Editing a minibinder against a Rhodobacterales nuclease homologue

The target is a nuclease homologue from Rhodobacterales.

Target sequence: MLKSFSFWACLAASCAISSASFSAPVRPQDVYVIDGDTIDVEGQRYRLVGFDTPETWKPKCNFELQLGKQATARLRTLVTSGQILEINILPGKDKYGRGLAKLLVGGADVGDILRDEGLARSYTGGKRQEWC

Starting binder sequence: NILEEILKIQREAYQKSAEIFDKIDIDLQDLLEENPGTKAGELIKELIKSVEELRKSTQKSMKSGIKRTEALIEALA

Backbone model:
Amino acid sequence: MLKSFSFWACLAASCAISSASFSAPVRPQDVYVIDGDTIDVEGQRYRLVGFDTPETWKPKCNFELQLGKQATARLRTLVTSGQILEINILPGKDKYGRGLAKLLVGGADVGDILRDEGLARSYTGGKRQEWC
Amino acid sequence: NILEEILKIQREAYQKSAEIFDKIDIDLQDLLEENPGTKAGELIKELIKSVEELRKSTQKSMKSGIKRTEALIEALA
């Protein structure tokens, strides 16, 4: 039997490719900002990983509400800035059924931008730090 | 022009829909956590599923309308 096992190398490459997470370009008009750490892309909601922003839904104090509005507005500005917008979809979902992703604006993770501007805090899961 | 105004309204409606469904899902999941292993908890799970089905249908329809408006704008350019 001829070793048409050259496609075995293709299979191995396919397995490696299928397990990799890639950043993919998205159009700004296909991205809807729900709040500072939550977006909708093509009908799928994503929790942006690595950071937490103040809540605008049932905030515990006015400071949380106002800062949460600022974070949300800032993320909308980043999405519509004209810079290249990319999404990196990660495996899994959170407890609310939202997908997990990173969002990049001009190659920069929006979580890093919002943290640097005081609109977000680092977050890796567990109990959220209070804003009040 | 009128088509761009319609598109803006359609996108604003989609934005609001996405916000509302996210809030509902958060509240229902939190309510489920307050009612573990009960009849109420099972009814809440059924409601979560029903809301997810409503969300998918609603947002599919809204996005279809947006895409048709976009296509018409392009066709008339």

Every structure and binding outcome here is a computed prediction, not a laboratory measurement.

What do R55G and K67E, both in helix 2, do to the starting binder, our first template?

Result: The variant comes out far behind in the prediction. Binder Arg55 originally hydrogen-bonds to the backbone of target Gly43, and binder Lys67 sits near the similarly positive target Arg27. The edited binder has no reliable placement. Glycine removes the bonding side chain and may loosen the helix, though either edit could be responsible.

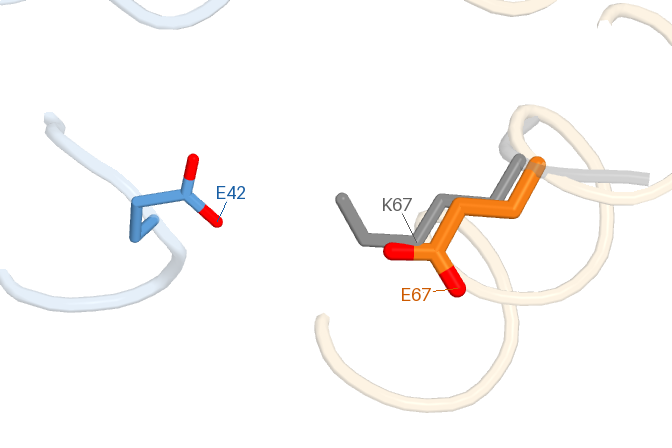
K67E near target Glu42, overlaid on the template's pose, with the old side chain gray, the new one orange and target residues blue. These views use one predicted model apiece and draw its polar contacts as dashes; the text counts only contacts that most of the models share.

How does E33Q in helix 1 fare alongside K67G in helix 2?

Result: The prediction puts this pair far behind. Binder Glu33 loses its salt bridge to target Lys95, neither new residue holds a steady contact, and binder Ala18 stops resting against target Asp40. Lost charge pairing and a more flexible helix are both plausible causes.

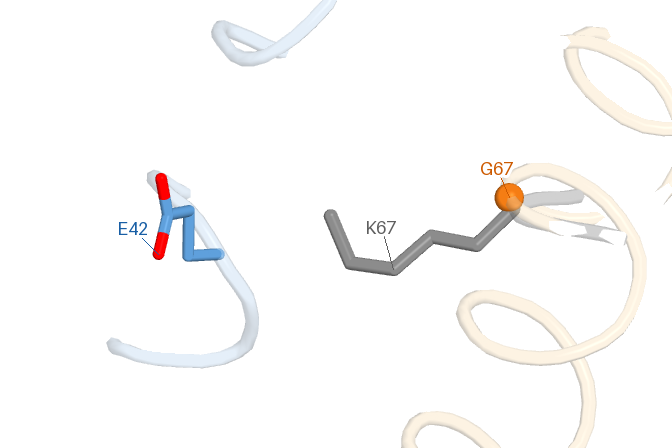
K67G, shown with target Glu42.

What happens with D30N in helix 1 and K63P in helix 2?

Result: This design lands far behind the template. Beforehand, binder Asp30 hydrogen-bonds to target Tyr96 and binder Lys63 forms a salt bridge with target Glu42. Afterward, the complex is too uncertain to read. Proline lacks the backbone hydrogen that a helix relies on, making it a reasonable suspect.

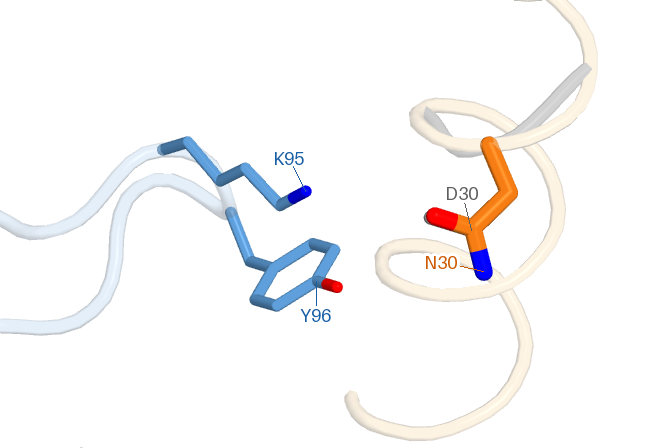
D30N on the template's pose, with target Lys95 and Tyr96.

What about Q15H and E19S, one turn apart on helix 1?

Result: They come out far behind in the prediction. In the template, binder Gln15 lies against target Tyr32 and hydrogen-bonds to the backbone of target Val33, while binder Glu19 pairs with target Arg76. The variant finds no dependable position, perhaps because a rigid histidine ring and a short, neutral serine cannot reproduce those links.

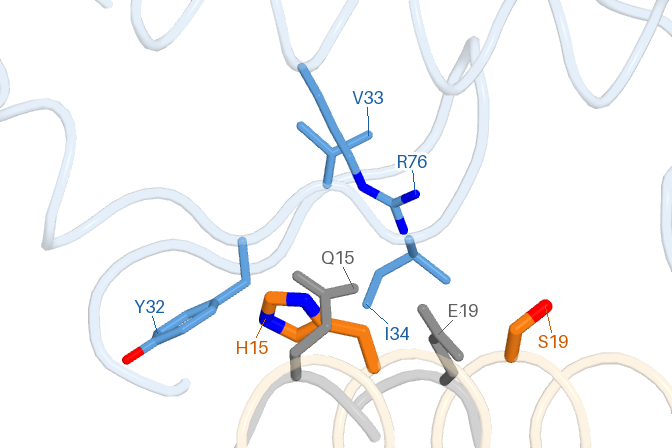
Q15H and E19S beside target Tyr32, Val33, Ile34 and Arg76.

How does helix 1 respond to E19N with D27E?

Result: The variant falls far behind. The original Glu19 pairs with target Arg76, and the original Asp27 engages target Trp57 and Lys58. The edits remove one negative charge and push the other farther out, which could disturb both patches, but no trustworthy arrangement emerges to show how.

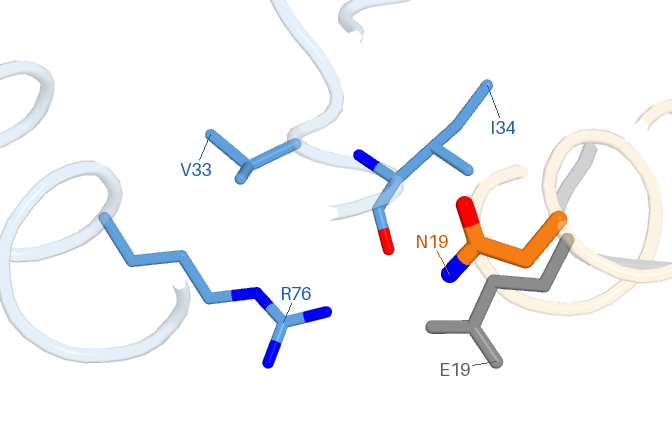
E19N overlaid on the template's pose, near target Val33, Ile34 and Arg76.

What if D27E is paired with K23R, a turn away?

Result: This combination comes out behind in the prediction. Binder Arg23 leans on target Trp57 as lysine does. Binder Glu27 keeps the hydrogen bond to that tryptophan and the salt bridge to target Lys58, but its packing shifts from the ring to the lysine. With both charges preserved, side-chain fit is the likelier issue.

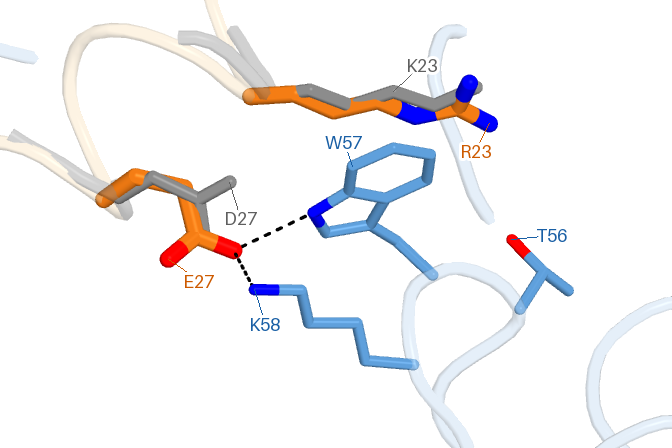
D27E and K23R with target Thr56, Trp57 and Lys58.

And how does K23R do with D25A, also on helix 1?

Result: The pair comes out ahead in the prediction, and both edits enter the template. Binder Arg23 stays against target Trp57, although binder Asp27 no longer packs there. Replacing binder Asp25 gives up a salt bridge to target Arg45, leaving an alanine that only grazes target Arg45 and Tyr96. These contacts do not explain the gain. Alanine favors helices much more than aspartate does, which may help, but this round cannot separate the edits.

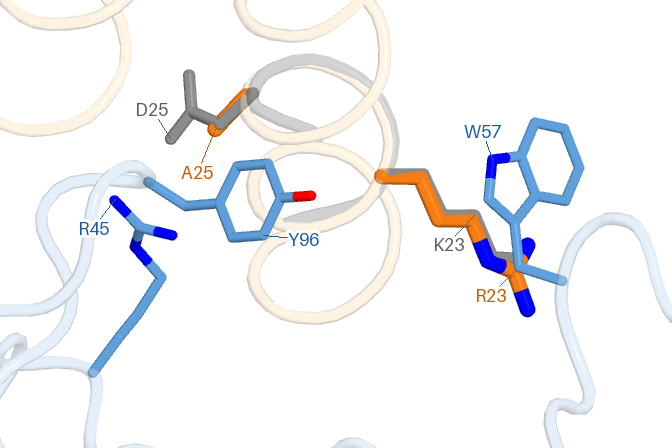
D25A and K23R with target Arg45, Trp57 and Tyr96.

On this template, what comes of R23P in helix 1 and Q59K in helix 2?

Result: The design ends up far behind. Binder Arg23 starts against target Trp57, while binder Gln59 just brushes target Asp40 and Gly43. After editing, the binder cannot be placed with confidence. Proline may both remove the tryptophan contact and distort the helix, though the new lysine could contribute.

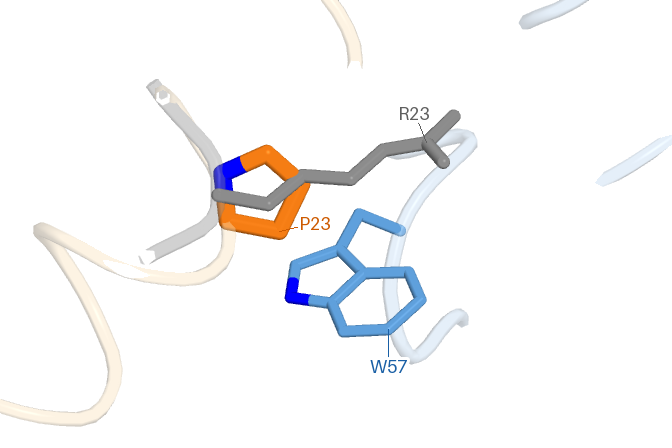
R23P on the template's pose, next to target Trp57.

Where do R11E and Q15S, early in helix 1, leave the design?

Result: Behind the template in the prediction. Binder position 11 touches the target only lightly with either side chain. The clearer loss is at binder Gln15, whose packing on target Tyr32 and hydrogen bond to target Val33 dwindle to glancing contacts. Serine is probably too short to do that job.

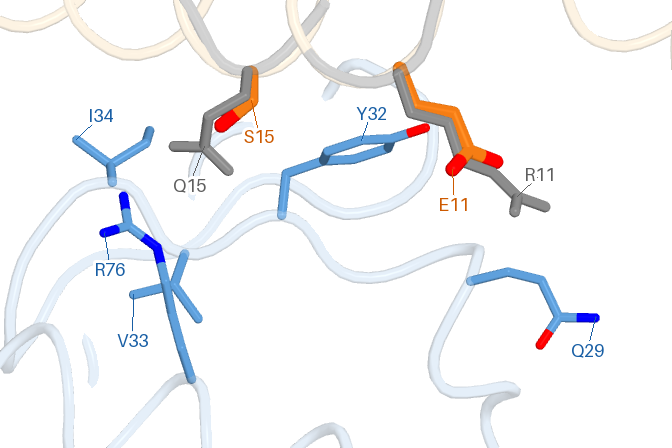
Q15S and R11E with target Gln29, Tyr32, Val33 and Arg76.

What does I26Q, a hydrophobic-to-polar edit in helix 1, do alone?

Result: It comes out about level and is not kept. Glutamine rests against target Tyr96 as isoleucine does, although binder Asp22 loses its salt bridge to target Arg98. This tyrosine contact apparently tolerates a polar side chain with a carbon stem.

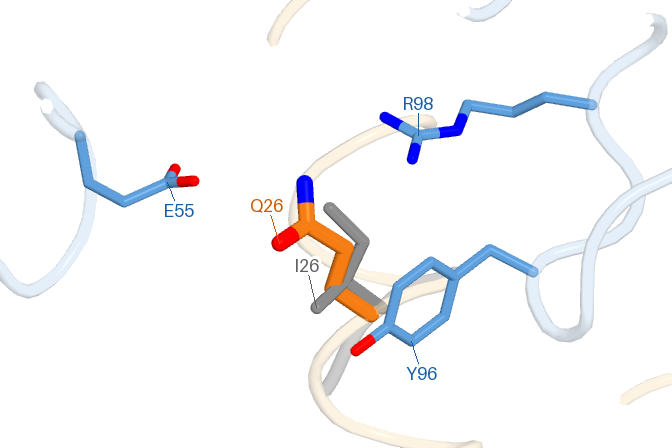
I26Q among target Glu55, Tyr96 and Arg98.

How do the neighboring helix 1 edits A18P and E19L fare?

Result: In the prediction they fall far behind. The template's Ala18 nestles against target Ile34 and Asp40, and its Glu19 pairs with target Arg76. The variant has no convincing docked position. Proline could bend the helix at a close approach, and leucine cannot form the salt bridge.

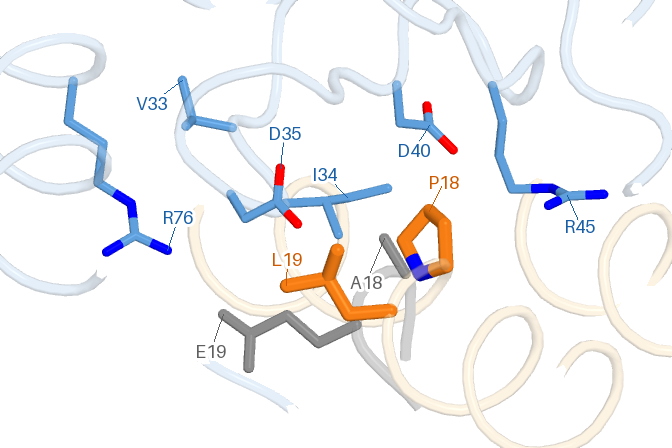
E19L and A18P on the template's pose, with target Ile34, Asp40 and Arg76.

What is the effect of A25Q and Q29V, farther along helix 1?

Result: The prediction is essentially a tie, so the template stays. Binder Gln25 only skims target Arg45 and Tyr96, like the alanine it replaces. Binder Val29 preserves glutamine's packing against target Lys95 and Tyr96, suggesting that this contact does not need an amide.

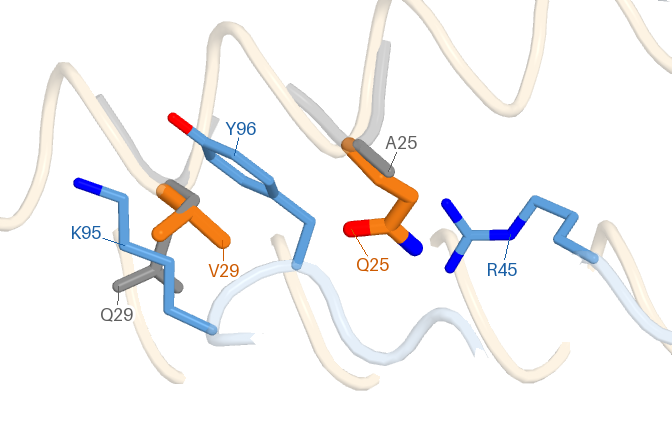
Q29V and A25Q with target Arg45, Lys95 and Tyr96.

What does R11N do by itself in helix 1?

Result: It draws roughly level and is left out. Arginine's faint contacts with target Gln29 and Tyr32 give way to a hydrogen bond from asparagine to that tyrosine. Meanwhile, binder Asp22 loses its bridge to target Arg98, so the gain and loss may offset each other.

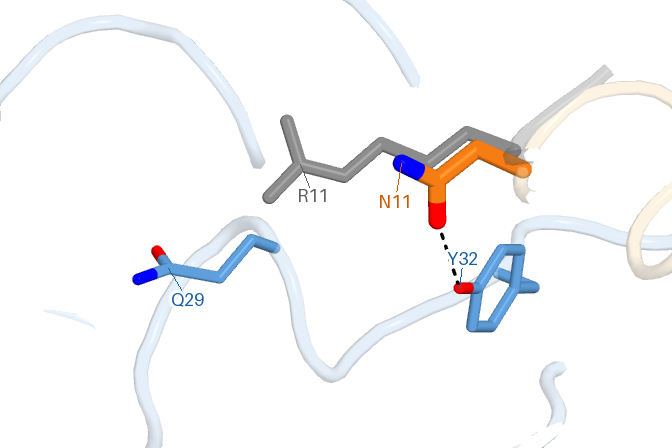
R11N beside target Gln29 and Tyr32.

What happens when helix 1 takes the reversion R23K together with E33D?

Result: The variant is neither clearly ahead nor behind, and the template is unchanged. Binder Lys23 lies against target Trp57, and binder Asp27 regains its packing there. The shorter binder Asp33 loses packing on target Lys95 but keeps the salt bridge. The tie hints that D25A matters more than K23R in the earlier gain, though E33D clouds the comparison.

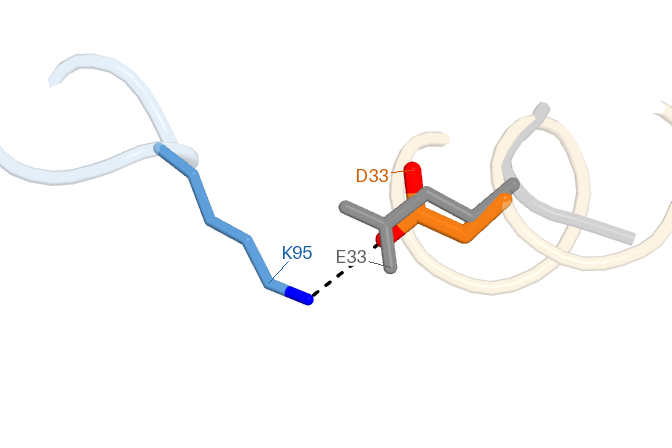
E33D next to target Lys95.

How does E19Q, which swaps an acid for an amide in helix 1, compare?

Result: It comes out behind in the prediction. The salt bridge to target Arg76 disappears, and glutamine instead rests on target Ile34 and hydrogen-bonds to its backbone. Since the two side chains are nearly the same size, the negative charge seems worth more than these new contacts.

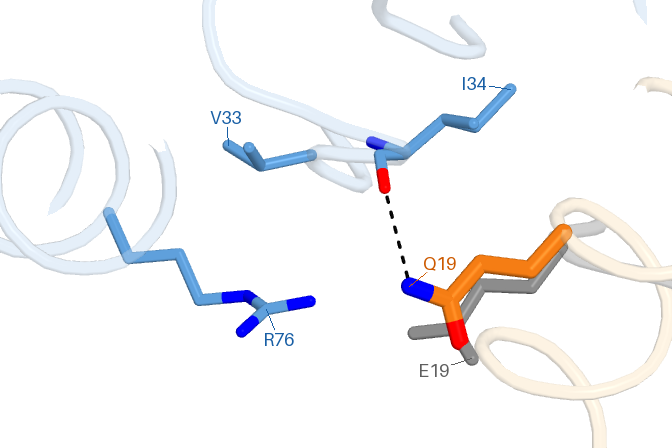
E19Q with target Val33, Ile34 and Arg76.

What about E19R at the same position?

Result: The prediction places it behind the template. The salt bridge to target Arg76 becomes a close encounter between two positive charges. Binder Asp27 regains packing on target Trp57, but that apparently does not compensate. Every replacement tried for binder Glu19 removes the acid, and every such variant trails.

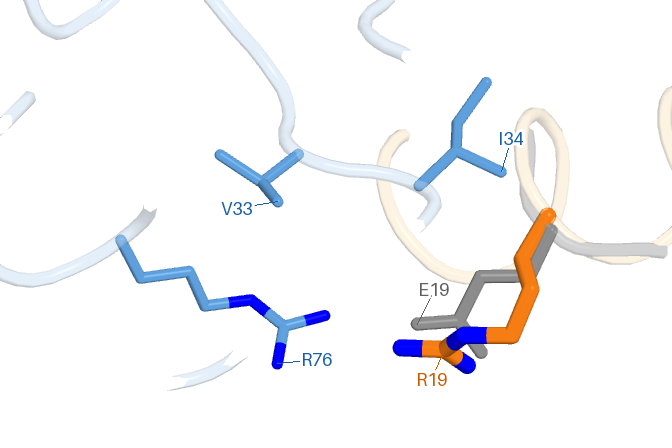
E19R with target Val33, Ile34 and Arg76.

What do two aromatic edits in helix 1, D22Y and D30F, bring?

Result: They come out about even and are not adopted. Binder Tyr22 trades aspartate's salt bridges with target Arg45 and Arg98 for broader packing across target Ile34, Thr38 and both arginines, plus hydrogen bonds to target Thr38 and Arg98. Binder Phe30 loses the hydrogen bond to target Tyr96 and finds no lasting partner. Binder Ala18 and Glu33 also lose packing on target Asp40 and Lys95, respectively. Gains around the new tyrosine may balance these losses.

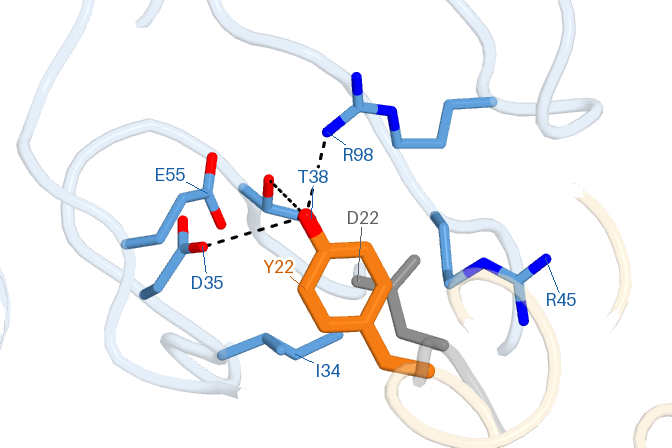
D22Y among target Ile34, Thr38, Arg45 and Arg98.

How does K63L in helix 2 fare?

Result: It comes out ahead in the prediction and joins the template. Lysine's salt bridge and backbone hydrogen bond to target Glu42 are gone, but leucine still packs against that residue. Elsewhere, binder Glu52 gains a salt bridge to target Arg45, while binder Glu70 approaches the similarly negative target Asp30. Leucine suits helices and may let this one settle more favorably against the target.

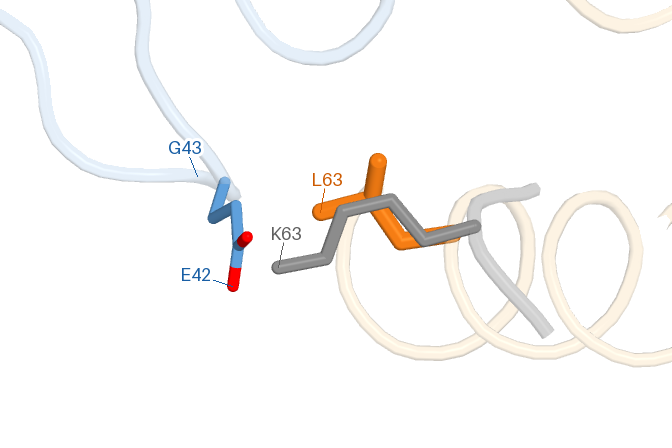
K63L beside target Glu42 and Gly43.

The best design overall carries K23R, D25A and K63L. It comes out far ahead of the starting binder in the prediction, with a confidently modelled interface.

Final binder sequence: NILEEILKIQREAYQKSAEIFDRIAIDLQDLLEENPGTKAGELIKELIKSVEELRKSTQKSMLSGIKRTEALIEALA

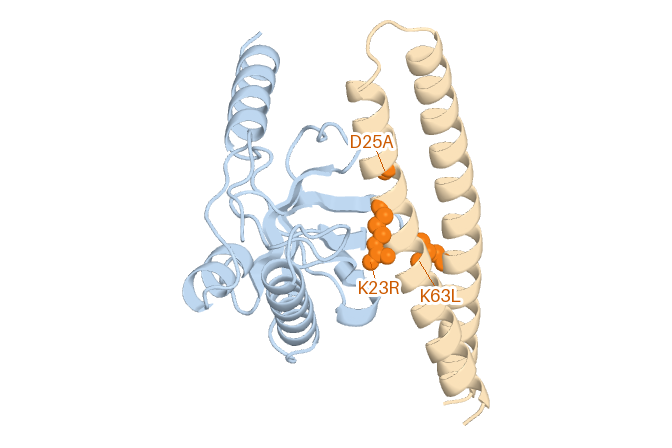
The whole final complex, with the target pale blue, the binder pale orange and the side chains changed from the start as orange spheres.

So what does this target want from a binder? The predictions favor an unbroken helix 1 carrying most of the interface. Binder Tyr14, never edited, sets its ring against target Tyr32 and Asp40. Binder Gln15 supplies an amide long enough to reach the backbone of target Val33, and the small binder Ala18 fits against target Ile34 and Asp40. The clearest preference is for an acid at binder position 19, opposite target Arg76.

Farther along, the favored design has acids at binder position 22 for target Arg45 and Arg98, at 27 for target Trp57 and Lys58, and at 33 for target Lys95, although tyrosine at 22 is tolerated in one pairing. Arginine or lysine at binder position 23 covers target Trp57. Binder Asp30 hydrogen-bonds to target Tyr96, while positions 26 and 29 pack there with either polar or hydrophobic side chains.

On helix 2, binder Glu52 and Arg55 reach target Arg45 and Gly43, and binder Lys67 and Glu70 pair with target Asp30 and Arg27. Not every salt bridge needs keeping: the predictions favor leucine at binder position 63 and, alongside Arg23, alanine at 25. They argue against removing the charge at binder position 19 and, on the evidence of paired edits, against replacing Gln15, lengthening Asp27 or putting proline or glycine into the contacting helices.